The surface this binder covers is mostly apolar. At its centre lies a helix whose exposed face carries phenylalanines, an isoleucine and a methionine, then smaller residues, and finally an acidic side chain. Beside it sit a loop and strand bearing a histidine, a proline and a tryptophan, and the end of a second helix adds a few more apolar contacts. The target is a putative pterin-4-alpha-carbinolamine dehydratase, an enzyme family that helps recycle a pterin cofactor. The binder is a minibinder of 84 residues. All structures and binding effects described here are computed predictions, not measurements.

Target sequence: MTTKLSESEIQSALRERSAWTVVNGKLHREYKFADFIHAFGFMTCAALSAEAMNHHPEWFNVYNRLTIDLTTHDAGGITAKDFQLAAKLDALAAG
Starting binder sequence: SVAEAQEAFRSYMRRAREAYSREGRSLSAAELQAAVVDLTREFMEELRDAKVVIVSISESAFGERVVGGEPPLSVEFEPARDRQ

Structure prediction before any mutation:
């Protein structure tokens, strides 16, 4: 029941998520942490959040940096679930 | 050893999951993050003592833990290398 968002819906949601962009049809953000310990702790909380939502990110980590891409494969694009996870991740990172 | 690192990681994840589940309603995201950072620091000390480094961190694939044995975070370890 997860519905692919229209371009205008995506752009509207992005106004509240200025650190996120669309790259290759996916929501994209890079996080930079103080050190690897903080990056690893964030990834732990993010993984637990993804498990709780049953919605999982694509990511790549190098030391204190983490690149995250979000998409909903079953819908063939970006959905509200992707933005819900993005909001959770941003709240965790602000902490 | 790698086996010691794997044990330490399982303990770390168990404690992190408990913090996530028990404190989410009464704690802010910042408080949860601080608690998990403390657990991560302890875990990293255990890896150092075991002479092991992390070489890969990935999020467990959706549905891959159907039997419930996989953690939400997959981590690969290798013995620490001599760097001269």
């Amino acid at each position: 029941m997860t519905t692919k968002l229209s371009e205008s819906e995506i752009q509207s949601a992005l106004r509240e998520r200025s650190a996120w962009t669309v790259v290759n049809g996916k929501l994209h953000r890079e996080y930079k942490f103080a050190d690897f310990i903080h990056a690893f702790g964030f990834m732990t909380c993010a993984a637990l959040s993804a498990e709780a939502m049953n919605h999982h990110p694509e990511w790549f980590n190098v030391y204190n940096r983490l690149t995250i891409d979000l998409t909903t494969h079953d819908a063939g694009g970006i959905t509200a679930k992707d933005f819900q996870l993005a909001a959770k991740l941003d709240a965790l990172a602000a902490g | 050893s790698v086996a010691e690192a794997q044990e330490a990681f399982r303990s770390y994840m168990r404690r992190a999951r408990e913090a996530y589940s028990r404190e989410g309603r009464s704690l802010s995201a910042a408080e949860l993050q601080a608690a998990v950072v403390d657990l991560t620091r302890e875990f990293m000390e255990e890896l150092r003592d075991a002479k092991v480094v992390i070489v890969s961190i990935s999020e467990s694939a959706f549905g891959e833990r159907v039997v419930g044995g996989e953690p939400p975070l997959s981590v690969e370890f290798e013995p620490a290398r001599d760097r001269q």

In the starting model, the binder's first helix places Y12 and M13 against target T44, with R17 in a salt bridge to E51 and Y20 beside L48 and S49. Its second helix runs from A29, near L92, through V36, at G41, T44 and C45, to M44, at F36, I37 and F40. Beyond the helices, I54, I57, L73 and V75 all meet F40, while E59 lies by H56, P57 and W59. This design is the first parent sequence; each trial makes two swaps in the current parent.

Trial 1 swaps V to F at position 36, on the second helix, and F to Y at position 62, in a loop. The pair is predicted to be deleterious. Yet F36 keeps the valine's contacts with G41, T44 and C45 and adds L48, and binder Y20 gains C45. Position 62 has no steady target contact before or after. The contacts do not explain the loss, and the parent sequence stands.

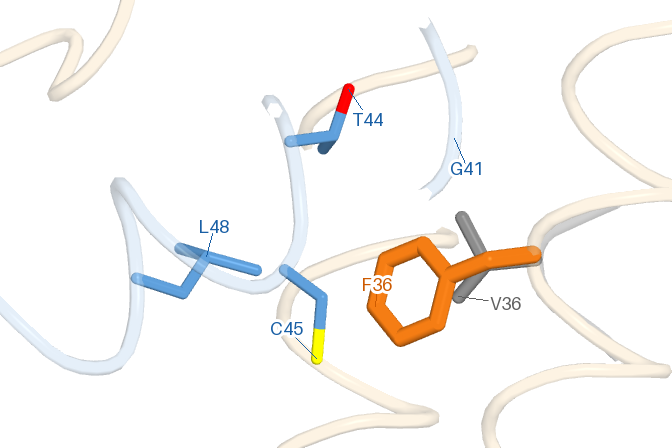
V to F at position 36, near target residues G41, T44, C45 and L48, with the old side chain gray, the new one orange and the target blue. Only one of the repeated predictions is pictured each time, with dashes for its possible hydrogen bonds; the text counts only contacts that most of the models share.

In trial 2 the swaps are Y to R at position 20, on the first helix, and V to I at position 37, on the second. Predicted affinity falls, so neither is kept. Y20 rests on L48 and S49 and hydrogen-bonds to S49; R20 keeps only L48. I37 holds the valine's contact with H38 and adds the target's own I37, while binder A30 loses G95. A likely reason is that a charged arginine suits apolar L48 less well than an aromatic ring does.

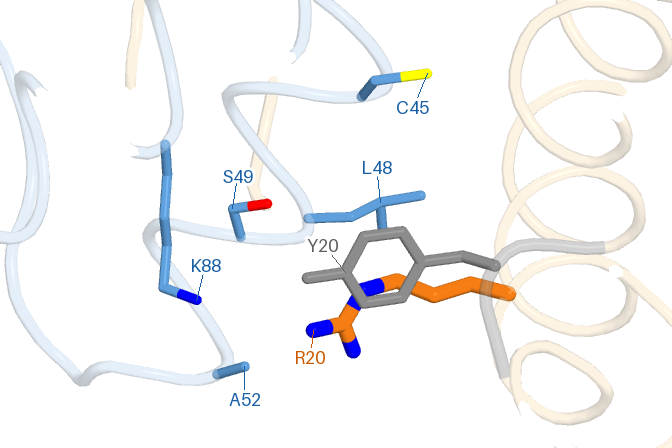
Y to R at position 20, shown with target residues C45, L48, S49, A52 and K88.

Trial 3 pairs A to M at position 16 with A to G at position 30, one on each helix. It comes out behind the parent sequence in the prediction. M16 turns a glancing contact with T44 into a firm one, but G30 has only a slight touch left on G95, where A30 sat closely. Elsewhere L32 loses C45, V36 loses T44 and E59 loses P57. One longer side chain apparently does not repay these losses, though the model cannot say which swap causes them.

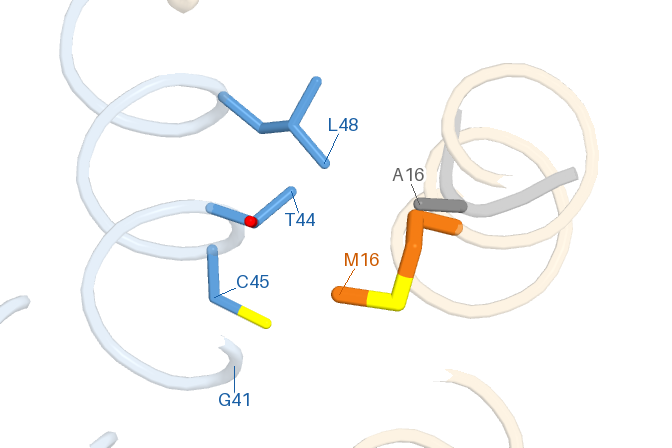
A to M at position 16, shown with target residues G41, T44, C45 and L48.

Trial 4 changes R to Y at position 17 and M to H at position 44. Together they are predicted to diminish binding greatly, and the parent sequence is unchanged. Y17 still lies on L48 but gives up the salt bridge with E51. H44 keeps I37 and loses F36 and F40, both of which M44 covered. R41 also leaves I37, and E59 loses its hydrogen bond to H56 and its contact with P57. The likely cost is polarity: histidine is a poorer match than methionine for two phenylalanines.

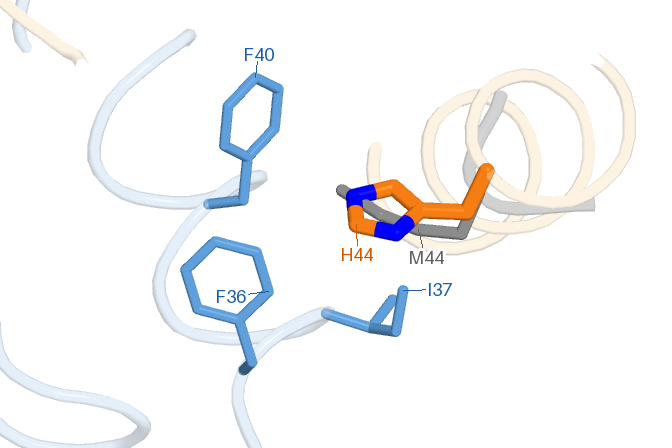
M to H at position 44, shown with target residues F36, I37 and F40.

Position 17 returns in trial 5, now R to M, alongside F to N at position 62. This pair is expected to hurt binding, and it is set aside. M17 keeps the contact with L48, but the salt bridge with E51 is gone, probably because methionine has no charge to offer the acid. N62, like F62, makes no steady contact. A30 also loses G95, and E59 loses its hydrogen bond to H56.

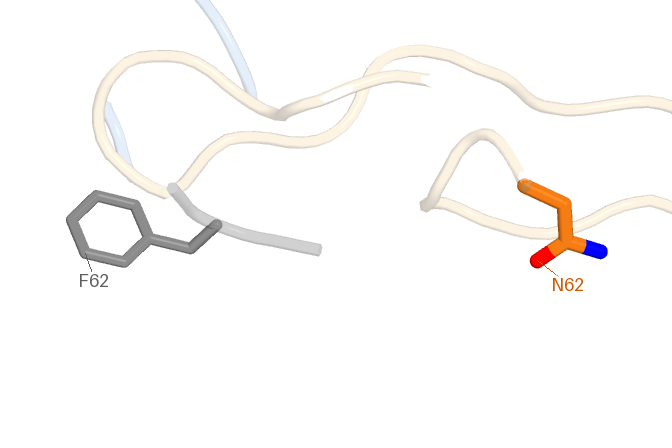
F to N at position 62, with the old binder laid onto the new pose and no target residue close enough to be drawn.

Trial 6 brings A to L at position 29 and V to Q at position 36, both on the second helix. Predicted affinity drops steeply, and the parent sequence remains. There, A29 touches L92 and V36 covers G41, T44 and C45. The variant has no reliable predicted placement on the target, so its new contacts cannot be read. Polar glutamine may be a poor replacement for valine here, but the larger leucine could equally be at fault.

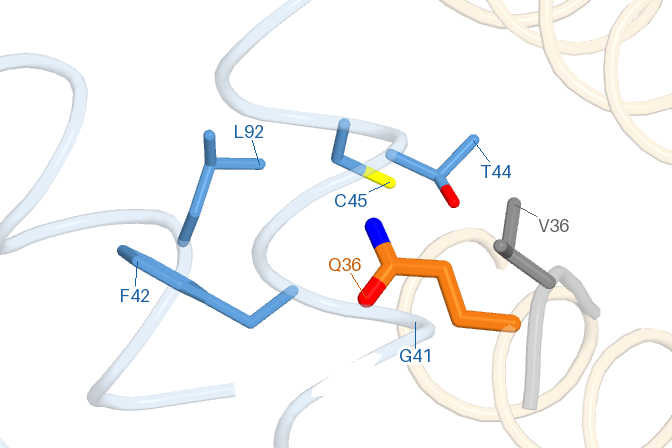
V to Q at position 36, with the variant laid onto the earlier design's pose near target residues G41, F42, T44, C45 and L92.

Trial 7 swaps S to T at position 60, in a loop, and V to F at position 75, on the second strand. The result is predicted to be strongly deleterious, so both are dropped. V75 rests on F40; F75 makes no steady contact at all. I57 loses F36 and M43, and E59 loses its hydrogen bond to H56. Position 60 touches nothing steadily in either version. The larger phenylalanine may simply not fit where valine did.

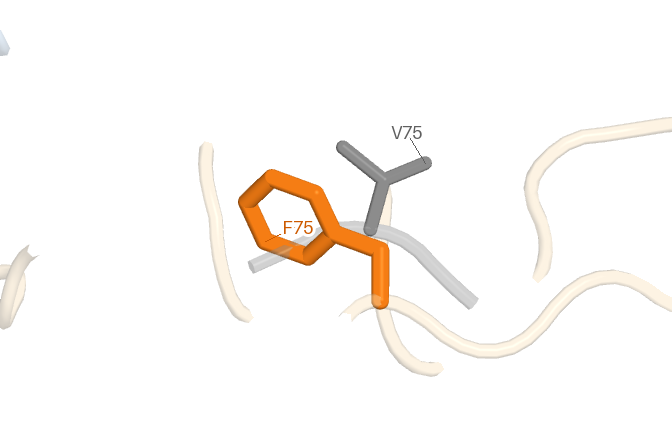
V to F at position 75, with the old binder laid onto the new pose and no target residue close enough to be drawn.

Trial 8 takes position 75 the other way, V to G, and adds F to L at position 9 on the first helix. Again the prediction is far worse than the parent sequence, which carries on. In the parent, V75 sits on F40 and F9 only grazes the same residue. No dependable pose emerges for the variant. Glycine has no side chain to set against F40, which may be part of the cost.

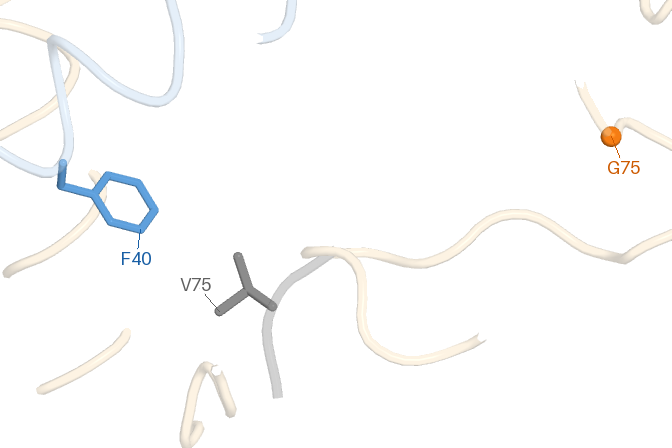
V to G at position 75, with the variant laid onto the earlier design's pose near target residue F40.

In trial 9, S becomes F at position 60 and F becomes R at position 62. Predicted binding falls sharply, and the parent sequence is retained. Neither original residue has a steady target contact, and the variant's own placement is too uncertain to interpret. The contacts therefore offer no explanation, only a warning that quiet loop positions are not necessarily free to change.

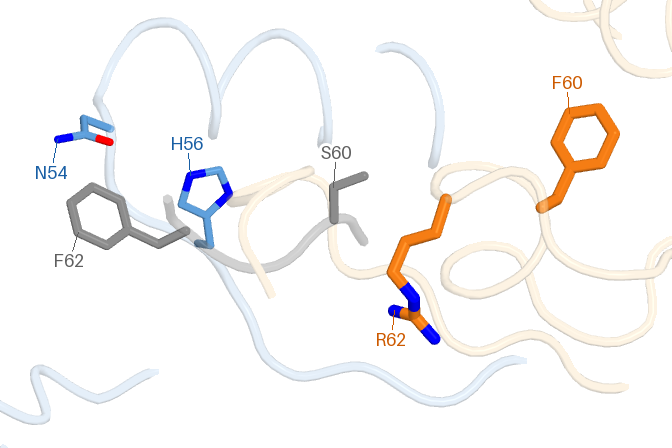
S to F at position 60 and F to R at position 62, with the variant laid onto the earlier design's pose near target residues N54 and H56.

Trial 10 combines Q to V at position 33, on the second helix, with L to M at position 73, in a loop. It is predicted to be beneficial, and both swaps enter the new parent sequence. Q33 only brushes F42, C45, L92 and A93, whereas V33 settles on L92. M73 keeps the leucine's contacts with F40, M43, A47 and W59 and adds T44. These outweigh the loss of E59's contacts with H56. Apolar valine plausibly suits L92 better than polar glutamine, though the two swaps are not separated.

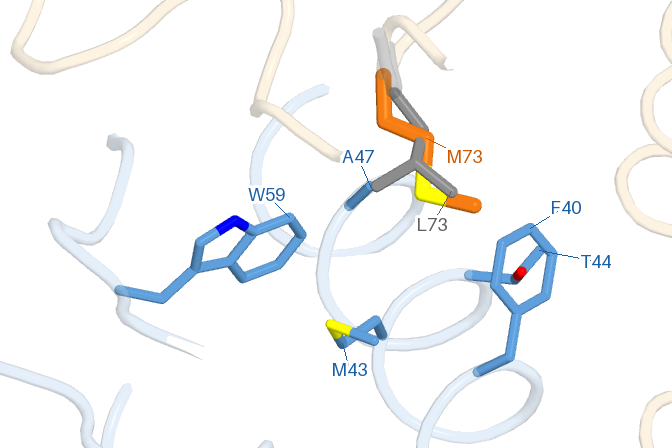
L to M at position 73, shown with target residues F40, M43, T44, A47 and W59.

Trial 11 tests T to D at position 40, on the second helix, with I to L at position 57, on the first strand. The pair is expected to hurt badly and is not carried forward. On paper little is lost: D40 keeps I37 and F40, and its side chain gains a hydrogen bond to the backbone of G41. L57 keeps F36, F40 and M43. Only P72's contact with E51 disappears. The contacts do not account for so large a fall, though a negative charge beside I37 and F40 is a possible cost.

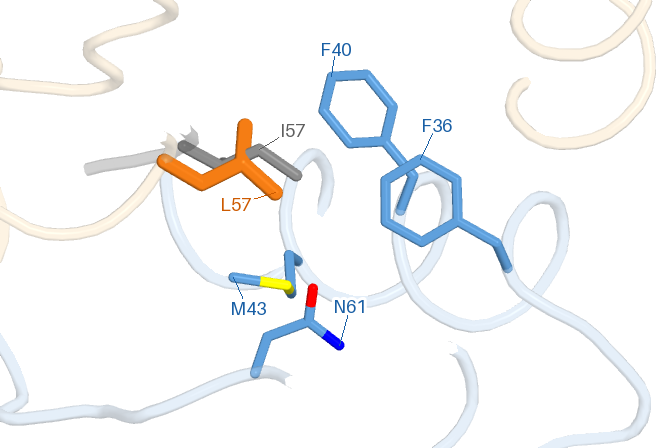
I to L at position 57, shown with target residues F36, F40, M43 and N61.

Trial 12 returns to position 57 with I to V and changes S to P at position 60. This time the variant comes out ahead in the prediction, and it becomes the parent sequence. V57 gives up F36 but keeps F40 and M43, and its backbone now hydrogen-bonds to W59. P60 lightly touches H56, where S60 had no steady contact, and E59 gains E58. The new contacts around the loop may compensate for the smaller side chain, but either swap could be responsible.

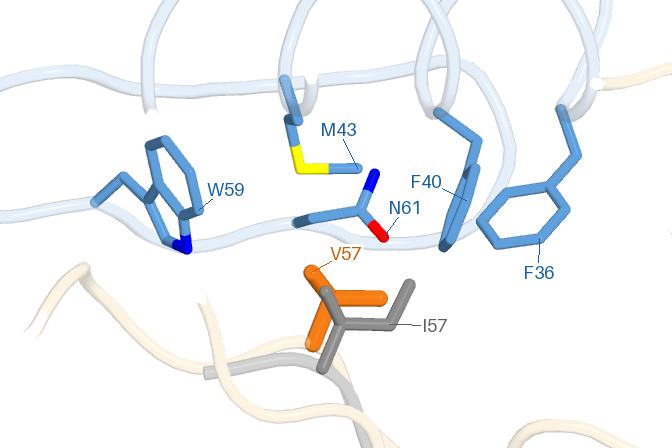
I to V at position 57, shown with target residues F36, F40, M43, W59 and N61.

Trial 13 enlarges two neighbours on the second helix, L to F at position 32 and V to M at position 33. The prediction is neutral, about level with the parent sequence, which is kept. F32 holds C45 and adds L92; M33 leaves L92 for G41 and F42. M13 gains L48 while A30 loses G95. Gains and losses seem to cancel.

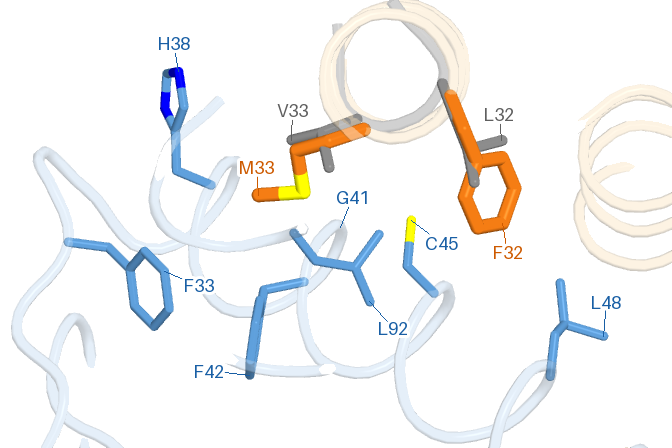
L to F at position 32 and V to M at position 33, shown with target residues F33, H38, G41, F42, C45, L48 and L92.

Trial 14 swaps E to Y at position 23, in the loop between the helices, and V to K at position 36. A large loss of affinity is predicted, and the parent sequence stays. In it, E23 forms a salt bridge with K88, and V36 lies against G41, T44 and C45. The variant cannot be placed with confidence, so no replacement contacts can be described. Lysine's charge may be unwelcome at that uncharged stretch of the target, but the lost salt bridge could also matter.

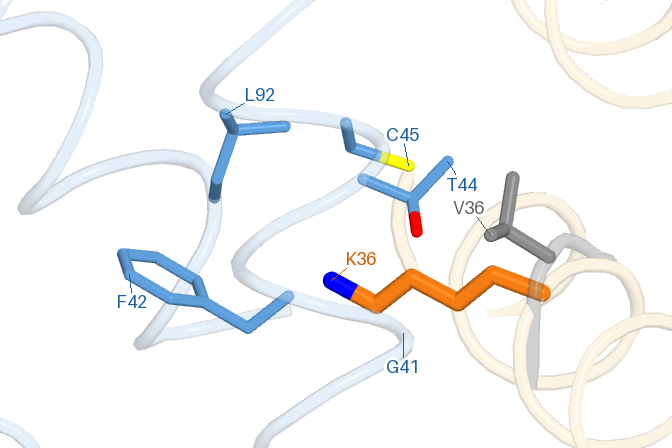
V to K at position 36, shown with target residues G41, F42, T44, C45 and L92.

Trial 15 makes T to A at position 40 and E to P at position 59. The combination is predicted to boost binding and becomes the new parent sequence. A40 only skims I37, F40 and G41, where T40 sat firmly on the first two. E59 lies on E58 and W59, its side chain hydrogen-bonded to the W59 backbone; P59 gives that up and rests on P57 and W59. The salt bridge between E23 and K88 is also lost. One plausible gain is the removal of a negative charge from beside acidic E58.

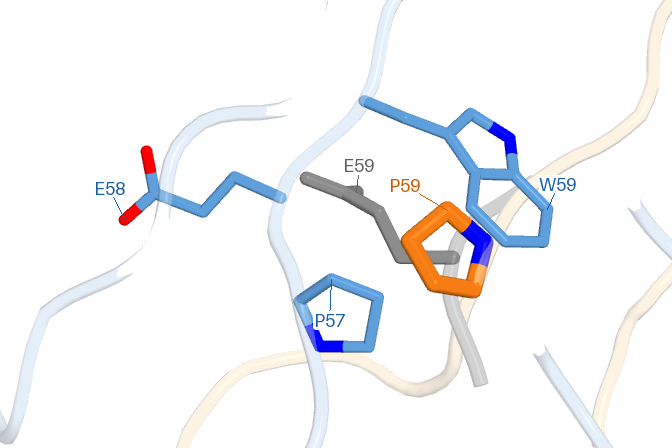
E to P at position 59, shown with target residues P57, E58 and W59.

In trial 16 the swaps are F to G at position 62 and P to S at position 72, both in loops. Predicted affinity falls heavily, and neither is adopted. In this parent sequence F62 rests on H73, and P72 covers A47, L48 and E51; G62 and S72 hold none of these. The whole pose shifts, F9 and I54 lose F40, and I54 also loses F36. A regained salt bridge between E23 and K88 does not rescue it. Both swaps trade apolar bulk for less, a likely cost.

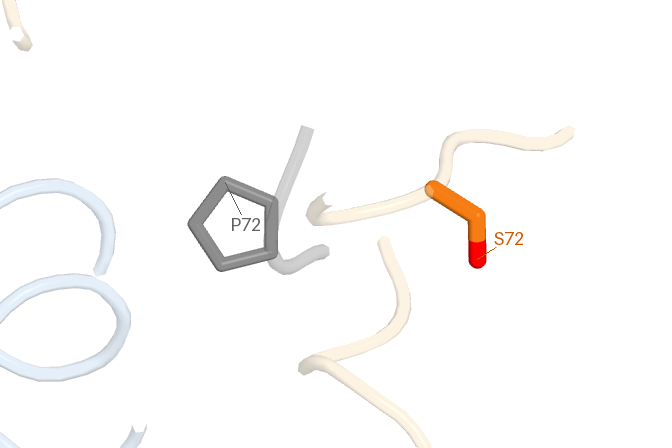
P to S at position 72, with the old binder laid onto the new pose and no target residue close enough to be drawn.

Trial 17 sets A to V at position 40 beside I to E at position 54, on the first strand. It is predicted to be far worse, leaving the parent sequence in place. V40 gains firm contact with I37 and F40, but E54 loses F36 and F40 entirely. M44 loses I37, P59 loses P57 and M73 loses M43, while E23 regains K88. A charged glutamate is probably ill suited to a site lined by two phenylalanines.

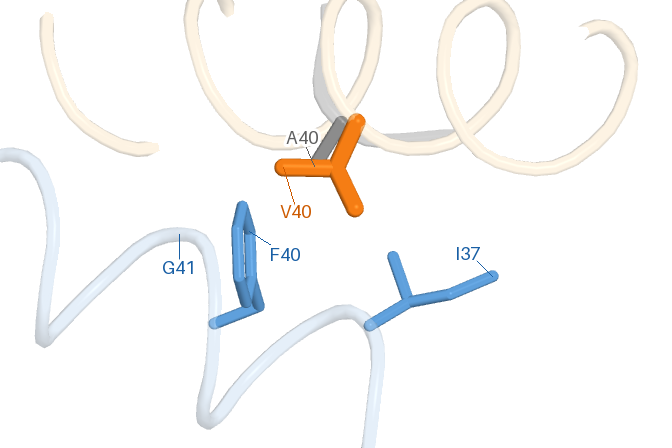
A to V at position 40, shown with target residues I37, F40 and G41.

Trial 18 exchanges R for L at position 41 and M for T at position 73. Binding is predicted to weaken greatly, and the parent sequence is not replaced. There, R41 lies along I37, and M73 reaches F40, M43, T44, A47 and W59. The variant yields no trustworthy pose. Threonine is shorter and more polar than methionine, so it probably cannot cover the same apolar group, though the change at 41 may contribute.

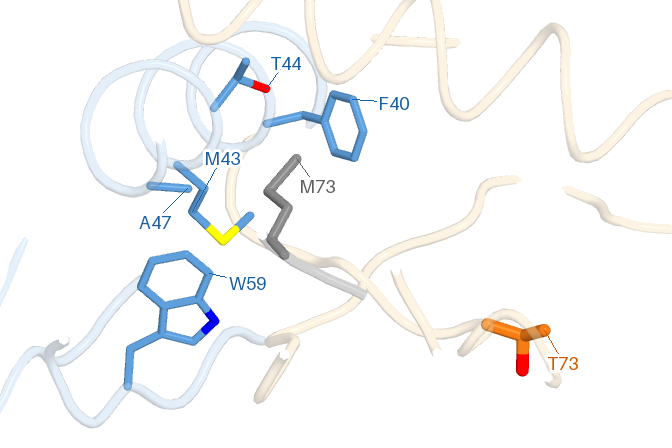
M to T at position 73, with the variant laid onto the earlier design's pose near target residues F40, M43, T44, A47 and W59.

The overall best is the design from trial 15, predicted to bind far better than the start. It carries V33, A40, V57, P59, P60 and M73.

Final binder sequence: SVAEAQEAFRSYMRRAREAYSREGRSLSAAELVAAVVDLAREFMEELRDAKVVIVSVSPPAFGERVVGGEPPMSVEFEPARDRQ

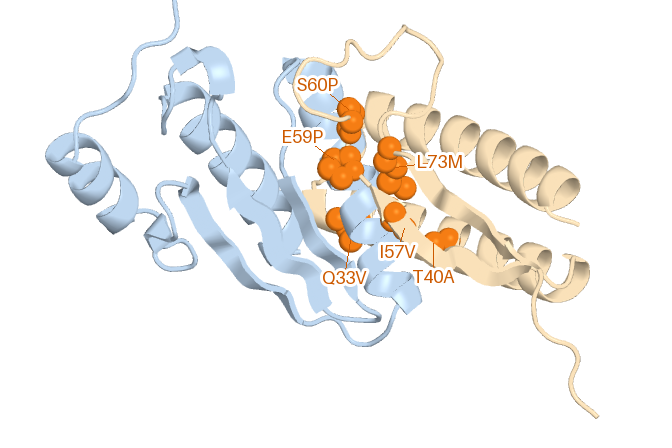
The whole final complex, with the target pale blue, the binder pale orange and the side chains that differ from the start shown as orange spheres.

What the predictions favor is a binder that keeps apolar side chains over the F36, I37, F40 and M43 face of the target. Positions 44, 54, 57, 73 and 75 do this work. Methionine at 44 and 73, isoleucine at 54, and valine at 57 and 75 are the choices that survive, and polar or charged replacements at 44, 54 and 73 all appear in losing pairs. Size matters too: at 75 both a larger and a smaller residue accompany large losses, and at 57 valine fares better than leucine in their respective pairs.

On the second helix, position 36 favors valine over F, Q or K, and position 33 accepts valine or methionine near L92 and F42. Position 40 does best as alanine, even though it contacts little. On the first helix, arginine at 17 can answer E51, and both uncharged replacements lose ground; tyrosine at 20 looks worth keeping. Around H56, P57 and W59, prolines at 59 and 60 are favored, with F62 and P72 left alone.

What to avoid is charge against the phenylalanines, and judging a swap by contacts alone, since some losing variants keep or add them. Because every trial changes two positions, each of these preferences remains an inference about a pair, not proof about a single residue.